User: The target is cytokinin riboside 5'-monophosphate phosphoribohydrolase from Naumannella.

Target sequence: MSNAAGQVRRAGSITVFAGAAAGIDDRWAKTAYELGRLIAQGPGTLVFGAGGTGLMGAVSDGALDHGGHVVGVIPESMIEKEWARPDLTELIVTDGMHERKKIMASRADGFICLPGGAGTLEELVEIWSWVNLGFLDSRIVLLDDNGFWQPLLELVQHFERSEFLGEQTRRQLLVAEDPAEALVMALG

Starting nanobody, numbered sequentially along the chain: QVQLVETGGGSVQAGDSLTLSCAASERSIRVLTMGWYRQVPGKEREPVAALRSSDGRTNYADSVEGRFTISRDNAKNTMYLRMSSLKPEDTAVYYCAALFRVDSGRARSYWGQGTQVTVSS

Here is the predicted structure of the unmutated complex.
């Protein structure tokens, strides 16, 4: 397995959580697009929430532009509200949010979390809880692009110091600074 | 296979109104969502308006809300985009799209070929 000098190829599926907005830093959309490209050219399959805006749009653009298999998962009730992309390789329509998260998790060989808001955080924390409880054995990587996730990492340290979680649980959240590192970590 | 055909595009002046139509080749209760997208050459395609088939709820991009109205005539299998107070920045190729349920858990999309709208200042 080549870590830094060459392309790592492992057939597989990465589930990405990302904001529906692009945020204030132009870098975030570029990083999201590059992550999509790397997933397409490496493991081959991107799984995400189907939305066509913001960082969700950017990561799916990167994968689609580079021949990836792009799977969106979205409740029927949210398709118009979240601007589900009509140009995805596969669109899975669910009965509700629980089935959405279950499918996104069951399809994942690893998880990568891009910048986002409350919805992105909710998805991250639920998967983290599932890993902590032993329901999943998957790697979770925060793509800490320009420090976006540092406030969360500080909060997690506060939880640990306050004895509400242990070091093992904290270490389940892997941290990468760029998309190539994130992908290597997620595939583990 | 479902075909979608857009009509109604053209050249107008800023402030004018224009209505786009999207006719579907077949009627289907399996349609989940219909919508309009637009693309300026060299830029990414962006959503404009969407309509949920089951109850008619709509969503609009911020840039067009209050000016554009999406609607549907089920008897004619036709969706419309009524565009009023047009601005030069509304100039684009407009595409209609529909998401169809293909089985209990999957959907497939179909796109029209697009119709040009040009708004002169």
């Amino acid at each position: 397995m080549s870590n830094a000098a060459g392309q790592v190829r492992r057939a597989g599926s990465i589930t990405v959580f990302a904001g529906a907005a692009a945020g204030i830093d132009d870098r975030w959309a570029k990083t999201a697009y590059e992550l999509g490209r790397l997933i397409a050219q490496g493991p081959g399959t991107l799984v995400f929430g189907a939305g066509g805006t913001g960082l969700m749009g950017a990561v799916s653009d990167g994968a689609l532009d580079h021949g990836g298999h792009v799977v969106g998962v979205i409740p029927e009730s949210m398709i118009e509200k979240e601007w589900a992309r009509p140009d995805l390789t596969e669109l899975i329509v669910t009965d509700g949010m629980h089935e959405r998260k279950k499918i996104m998790a069951s399809r994942a060989d690893g998880f990568i979390c891009l910048p986002g808001g409350a919805g992105t955080l909710e998805e991250l924390v639920e998967i983290w809880s599932w890993v902590n409880l032993g329901f999943l054995d998957s790697r979770i990587v925060l793509l800490d692009d320009n420090g976006f996730w540092q406030p969360l990492l500080e909060l997690v340290q506060h939880f640990e110091r306050s004895e509400f979680l242990g070091e093992q649980t904290r270490r389940q959240l892997l941290v990468a600074e760029d998309p190539a590192e994130a992908l290597v970590m997620a595939l583990g | 296979q479902v075909q979608l055909v857009e009509t109604g595009g053209g050249s107008v002046q800023a402030g004018d109104s224009l209505t786009l139509s999207c006719a579907a080749s077949e009627r289907s209760i399996r349609v989940l969502t219909m919508g309009w997208y637009r693309q300026v050459p060299g830029k990414e395609r962006e959503p404009v308006a969407a309509l949920r088939s089951s109850d008619g709820r709509t969503n609009y991009a911020d840039s067009v809300e209050g000016r554009f109205t999406i609607s549907r005539d089920n008897a004619k299998n036709t969706m419309y985009l009524r565009m009023s107070s047009l601005k030069p920045e509304d100039t684009a190729v407009y595409y209609c799209a529909a998401l169809f349920r293909v089985d209990s858990g999957r959907a497939r999309s179909y796109w029209g070929q697009g119709t040009q709208v040009t708004v002169s200042s």

Reply: Every structure and every effect on binding described here is a computational prediction, not a measurement.

User: What happens with L99R and S109R together in the binder's CDR3?

Reply: L99 rests against the target's I79, P86 and L91, while S109 lies against P86 and hydrogen-bonds to its backbone. The variant is predicted to bind far worse, so the starting design remains the template. It has no reliable placement on the target, so its contacts are unknown. Two long, charged side chains probably suit this nonpolar patch poorly, though their effects cannot be separated.

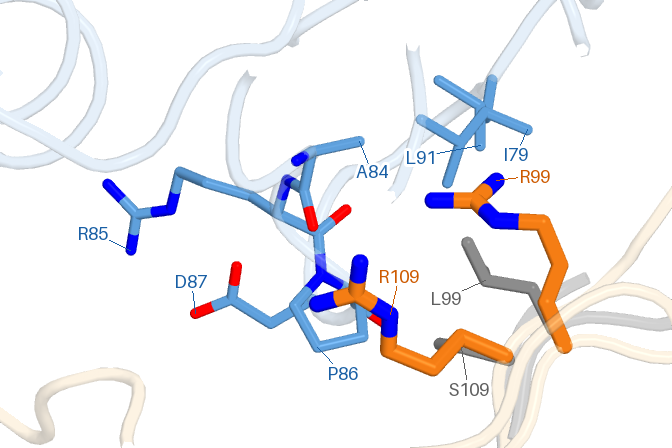
L99R and S109R laid onto the template's pose, with old side chains in gray, new ones in orange, and target residues, including I79, P86 and L91, in blue. Throughout, dashed lines are the polar contacts of just the one model drawn; only those that persist from model to model count as bonds in the text.

User: What about A107F, in the same loop?

Reply: The binder's A107 makes a backbone-to-backbone hydrogen bond with L91, on a strand of the target. Predicted binding is greatly reduced, and alanine stays. No dependable bound arrangement emerges. Backbone pairing holds two chains close together, so there may be too little room here for an aromatic ring.

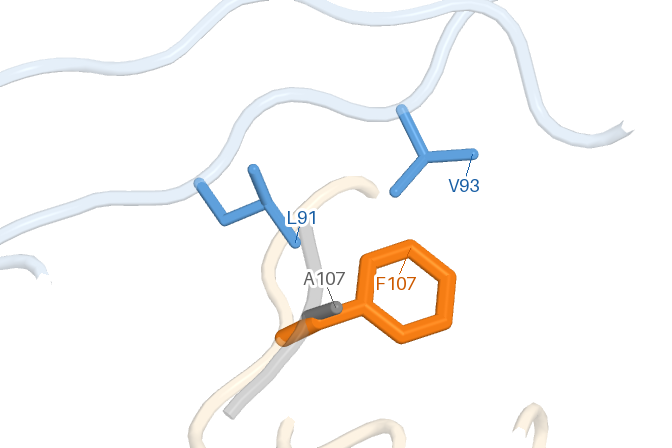
A107F with target residues L91 and V93.

User: How does R106Y, next door, compare?

Reply: R106 lies against the target's E90. With tyrosine, predicted binding is essentially unchanged, and the template keeps arginine. Y106 leans on the target's I92 instead, further along the same strand, so one contact seems to be traded for another of similar worth.

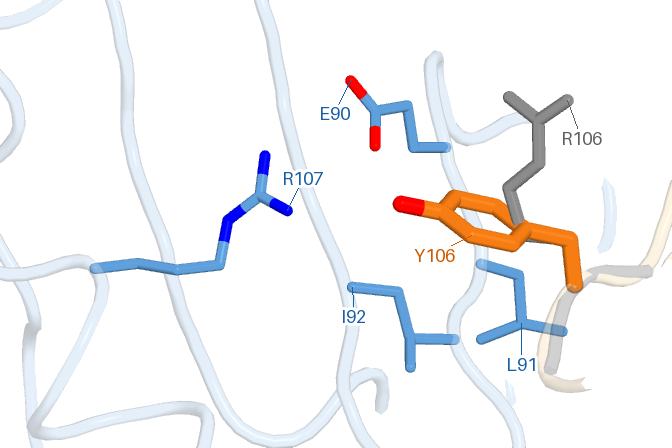
R106Y with target residues E90, L91, I92 and R107.

User: And T33N combined with G105S?

Reply: T33, in CDR1, touches I79 on a target helix, and G105, in CDR3, pairs its backbone with that of the target's V93. This variant is predicted to bind much worse and is dropped. Its position on the target is too uncertain to assign contacts. Asparagine is more polar than threonine and lacks its methyl group, which could matter beside I79, but this pair alone cannot show which mutation is responsible.

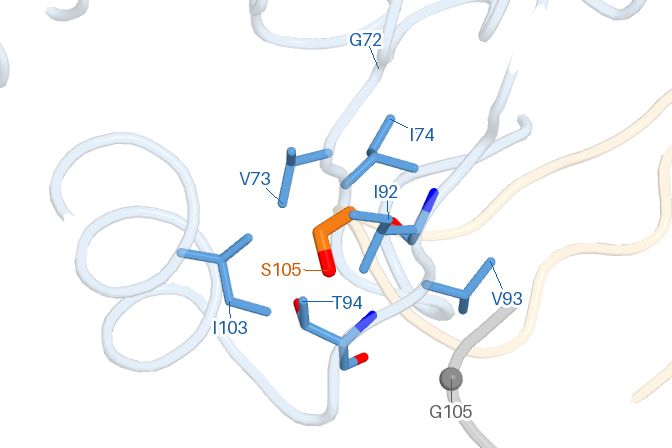
G105S laid onto the template's pose, with target residues including I92, V93 and T94.

User: What do T33R and A50K do together?

Reply: T33 sits against the target's I79, and A50, in CDR2, is tucked against the target's E80 and W83. Predicted binding is sharply reduced, so the template stands. The variant finds no convincing way to dock. Positive charges might look attractive near E80, but both mutations put long side chains where short ones already reach the target. Crowding from either or both is a plausible cause.

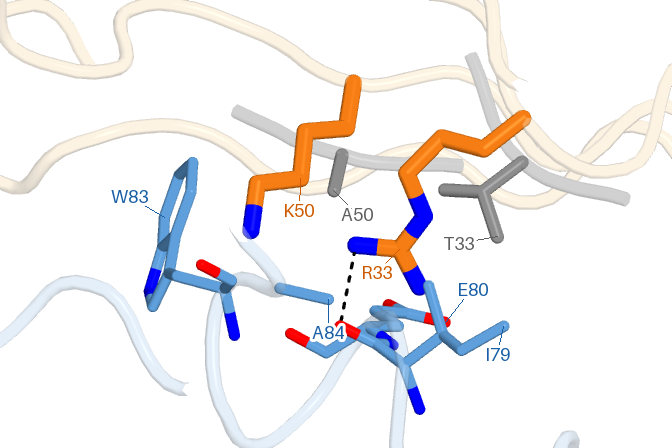
T33R and A50K with target residues I79, E80, W83 and A84.

User: What about R57A paired with G105S?

Reply: R57, in CDR2, only grazes the target's E80, and G105 has its backbone hydrogen bond to the target's V93. The variant is predicted to bind better and becomes the template, carrying both mutations forward.

A57 has no consistent contact with the target, and S105 keeps the bond to V93. Elsewhere, the binder's T33 now touches E80 and hydrogen-bonds to it. Removing the arginine may let E80 settle against T33, although neither mutation can be credited alone. Since serine is acceptable at 105 here, T33N becomes the likelier cause of the earlier loss with G105S.

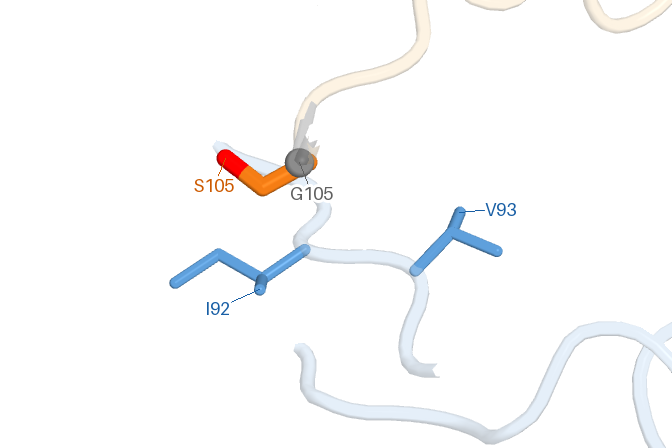
G105S with target residues I92 and V93.

User: How does R52K fare on this template?

Reply: R52, in CDR2, lies along the target helix, touching S77 and E80. It also hydrogen-bonds to the S77 backbone and forms a salt bridge with E80. Lysine is predicted to bind worse, so arginine is retained. K52 still touches E80 but loses the salt bridge and the interactions with S77. Positive charge alone appears insufficient: arginine's broad guanidinium group can probably serve a backbone carbonyl and a carboxylate at once, in a way that lysine's single amine does not.

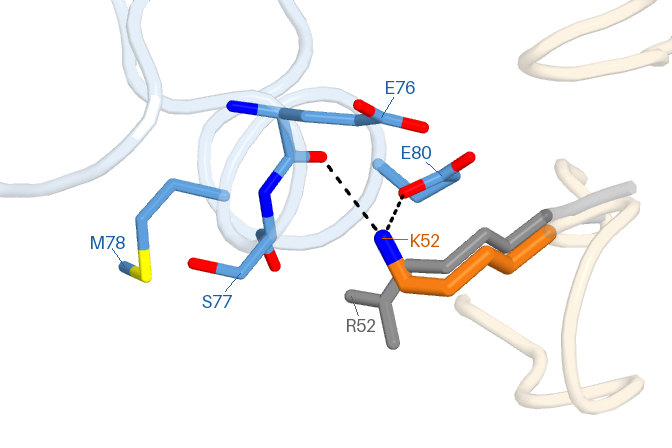
R52K with target residues E76, S77, M78 and E80.

User: What happens with R30A?

Reply: R30, in CDR1, makes no lasting contact with the target. Predicted binding is greatly reduced with alanine, and the mutation is not kept. The variant cannot be placed reliably, and the contacts do not explain why. R30 might support the loop's shape or add general attraction to an acidic surface, but both ideas are conjecture.

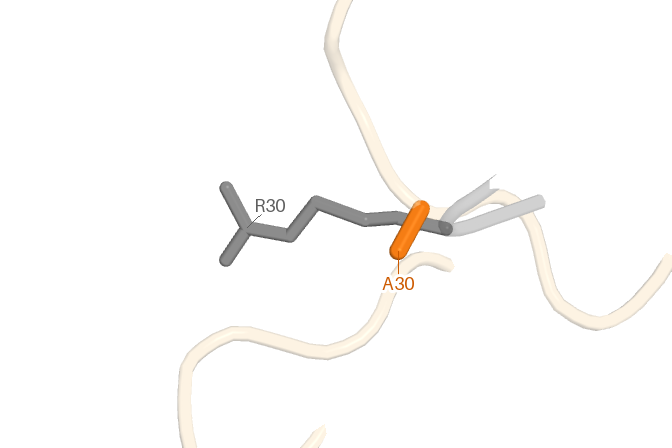
R30A, with no target residue close enough to be drawn.

User: And S109G, back in CDR3?

Reply: S109 rests on the target's P86 and hydrogen-bonds to its backbone. With glycine, predicted binding is greatly improved, and this variant becomes the template.

G109 itself hardly reaches P86, but the binder's A97 and L99 now settle against that proline, and its A107 gains contact with the target's L91. In exchange, T33 loses its hydrogen bond to the target's E80, and L99 no longer rests on I79. A likely reading is that removing the side chain, or freeing the backbone, lets neighboring residues fit more closely around P86, outweighing the lost interactions.

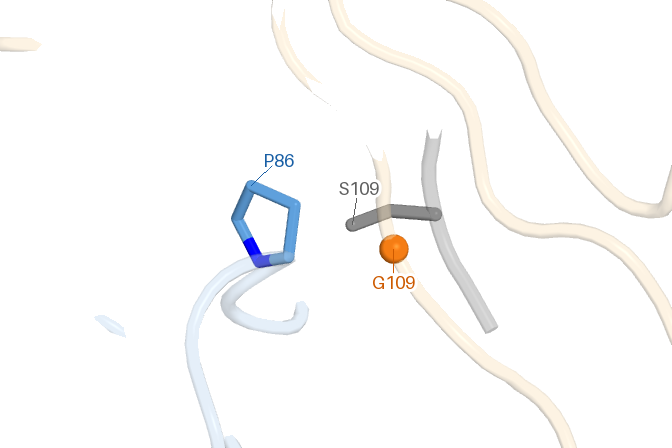
S109G with target residue P86.

User: What does L99F do?

Reply: In the current template, L99 touches the target's P86 and L91. The phenylalanine variant is predicted to bind better and takes over as the template. F99 keeps both contacts and also reaches the target's I79, A84 and R85, while the binder's framework residue Y37 loses contact with P86. The larger ring seems to fill the mostly nonpolar space between the target's helix, loop and strand more completely. That also fits the poor prediction for the pair containing L99R.

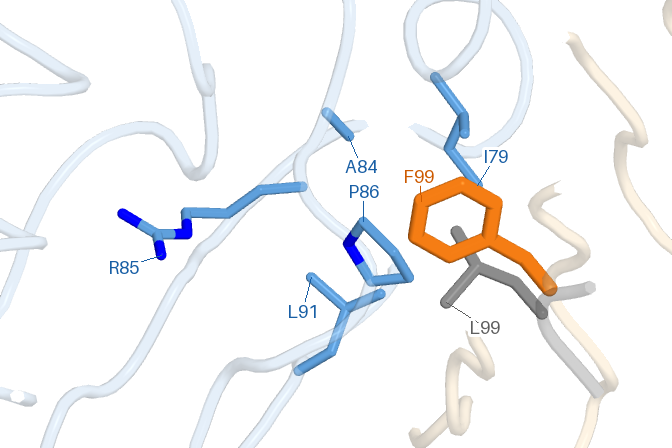
L99F with target residues I79, A84, R85, P86 and L91.

User: How about S104D?

Reply: S104, in CDR3, has no regular partner on the target. Predicted binding stays about the same, and the template keeps serine. D104 only brushes the target's V93, so the added charge probably stays largely in solvent, where it makes little difference.

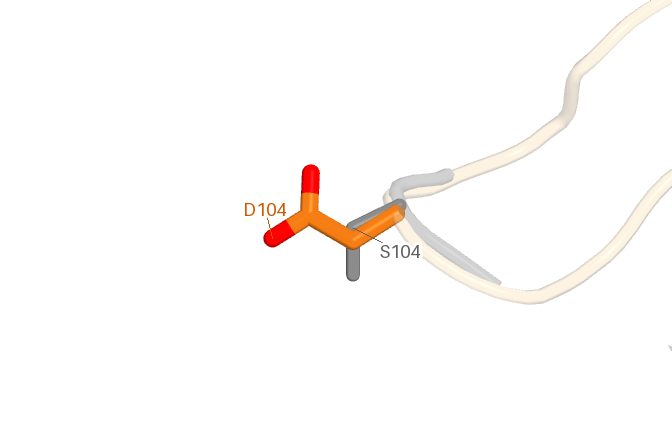
S104D, with no target residue near enough to be shown.

User: What is the effect of F99L together with R106S?

Reply: F99 contacts the target's I79, A84, R85, P86 and L91. In this template, the binder's R106 forms a salt bridge with the target's E90, while also lying near the like charge of the target's R107. Predicted binding is reduced, and neither mutation is adopted.

L99 reaches only P86 and L91, and S106 gives up the salt bridge for faint contact with the target's L91 and V93. Leucine has already compared unfavorably with phenylalanine on its own, so the reversal probably explains at least part of the loss. The share due to R106S is unknown.

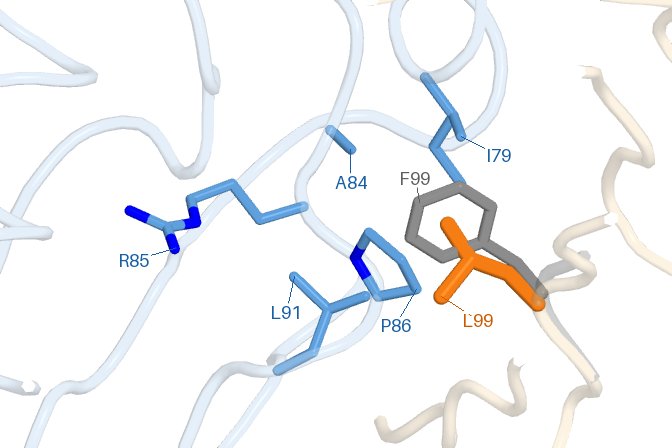
F99L with target residues I79, A84, R85, P86 and L91.

User: What happens with S105I?

Reply: S105 hydrogen-bonds through its backbone to the backbone of the target's V93. Isoleucine leaves predicted binding roughly unchanged, so serine stays. I105 makes the same bond, which suggests that the main chain does the work here and that a branched, nonpolar side chain has room but adds little.

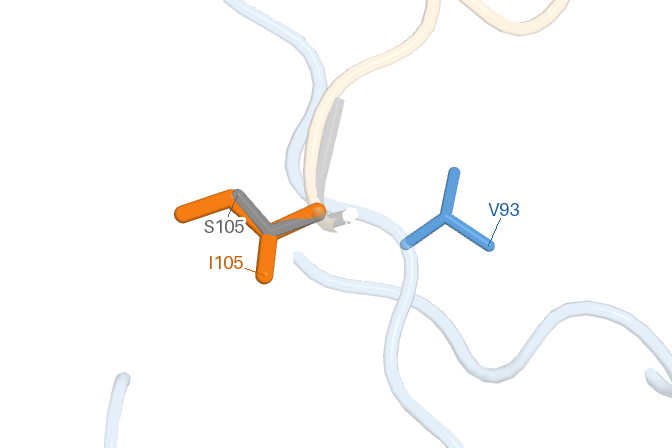
S105I with target residue V93.

User: And S105N?

Reply: The starting point is again the backbone bond between S105 and the target's V93. This variant is predicted to bind about as well as the template, which remains in place. N105 preserves the bond. With serine, isoleucine and asparagine all similar, side-chain identity seems to matter little among them. That hints that R57A contributes to the earlier gain, though replacing a flexible glycine could also help.

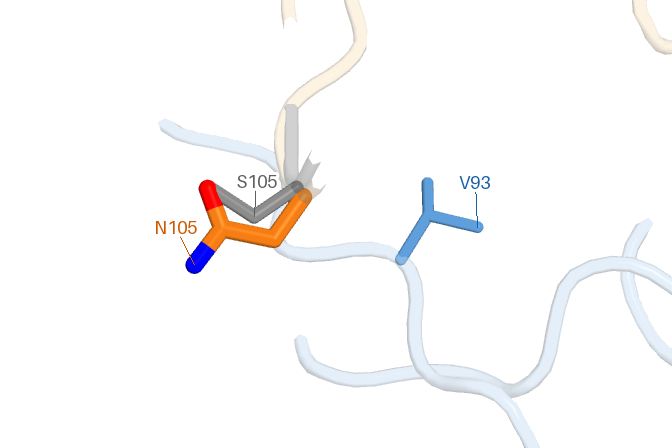
S105N with target residue V93.

User: What about R52L with Y110K?

Reply: R52 touches the target's S77 and E80, with a hydrogen bond to the S77 backbone and a salt bridge to E80, and it lies near the positively charged target residue K81. Y110, in CDR3, only skims the target's P86. The variant is predicted to bind far worse, and the template is kept.

L52 makes only glancing contact with the target's E76, S77 and E80, while K110 remains at the margin of P86. Losing arginine's polar interactions is the likelier cause, in line with R52K, but a contribution from Y110K cannot be excluded.

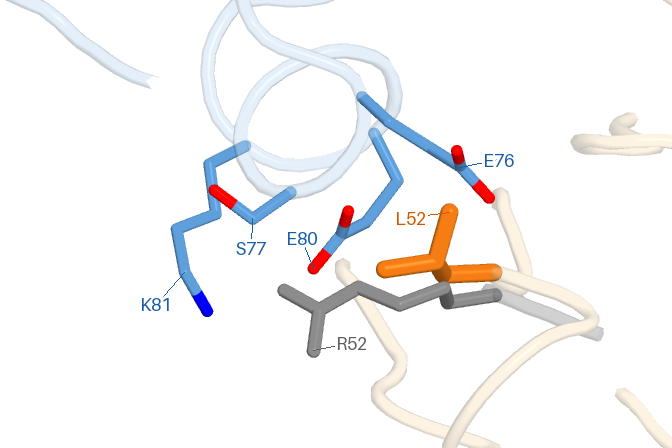
R52L with target residues E76, S77, E80 and K81.

User: Which design comes out best overall?

Reply: It is the template carrying R57A, L99F, G105S and S109G. It is predicted to bind far better than the starting nanobody, and its interface is modelled with confidence.

Final sequence: QVQLVETGGGSVQAGDSLTLSCAASERSIRVLTMGWYRQVPGKEREPVAALRSSDGATNYADSVEGRFTISRDNAKNTMYLRMSSLKPEDTAVYYCAAFFRVDSSRARGYWGQGTQVTVSS

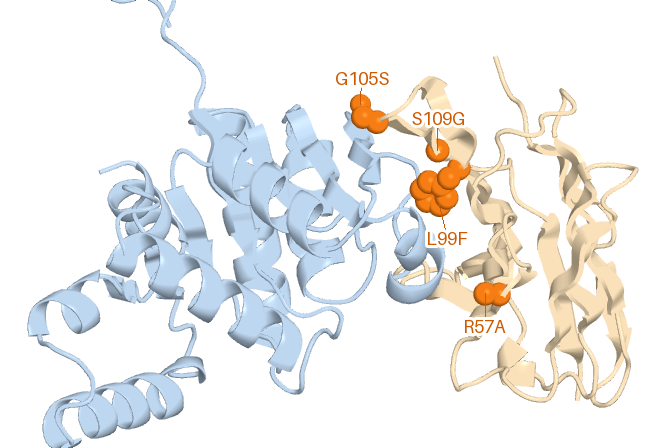
The whole final complex, with the target in pale blue, the binder in pale orange, and side chains that differ from the start as orange spheres.

User: What does this target want from a binder?

Reply: The predictions favor a large nonpolar side chain at binder position 99, with phenylalanine the best of those tried, to cover the target's surface around I79, P86 and L91. They also favor glycine at 109, which appears to let neighboring residues close in on P86.

Along the target helix, the preferred residue at binder position 52 is arginine, engaging S77 and E80. Short side chains at 33 and 50 fit against the target's I79, E80 and W83. The model also has the binder's N59 hydrogen-bonding to the helix backbone and R101 pairing with the target's E76, though neither is varied here.

On the target strand, binder positions 105 and 107 bond through their backbones to V93 and L91. Alanine is favored over phenylalanine at 107, whereas 104, 105 and 106 tolerate the single mutations tried. Alanine at 57 is favored in combination with serine at 105.

The predictions argue against bulk at 107, long positive side chains at the pairs 33 and 50 or 99 and 109, replacing R52, and probably asparagine at 33. They also favor keeping the binder's R30, a reminder that a residue without a steady target contact is not necessarily free to change.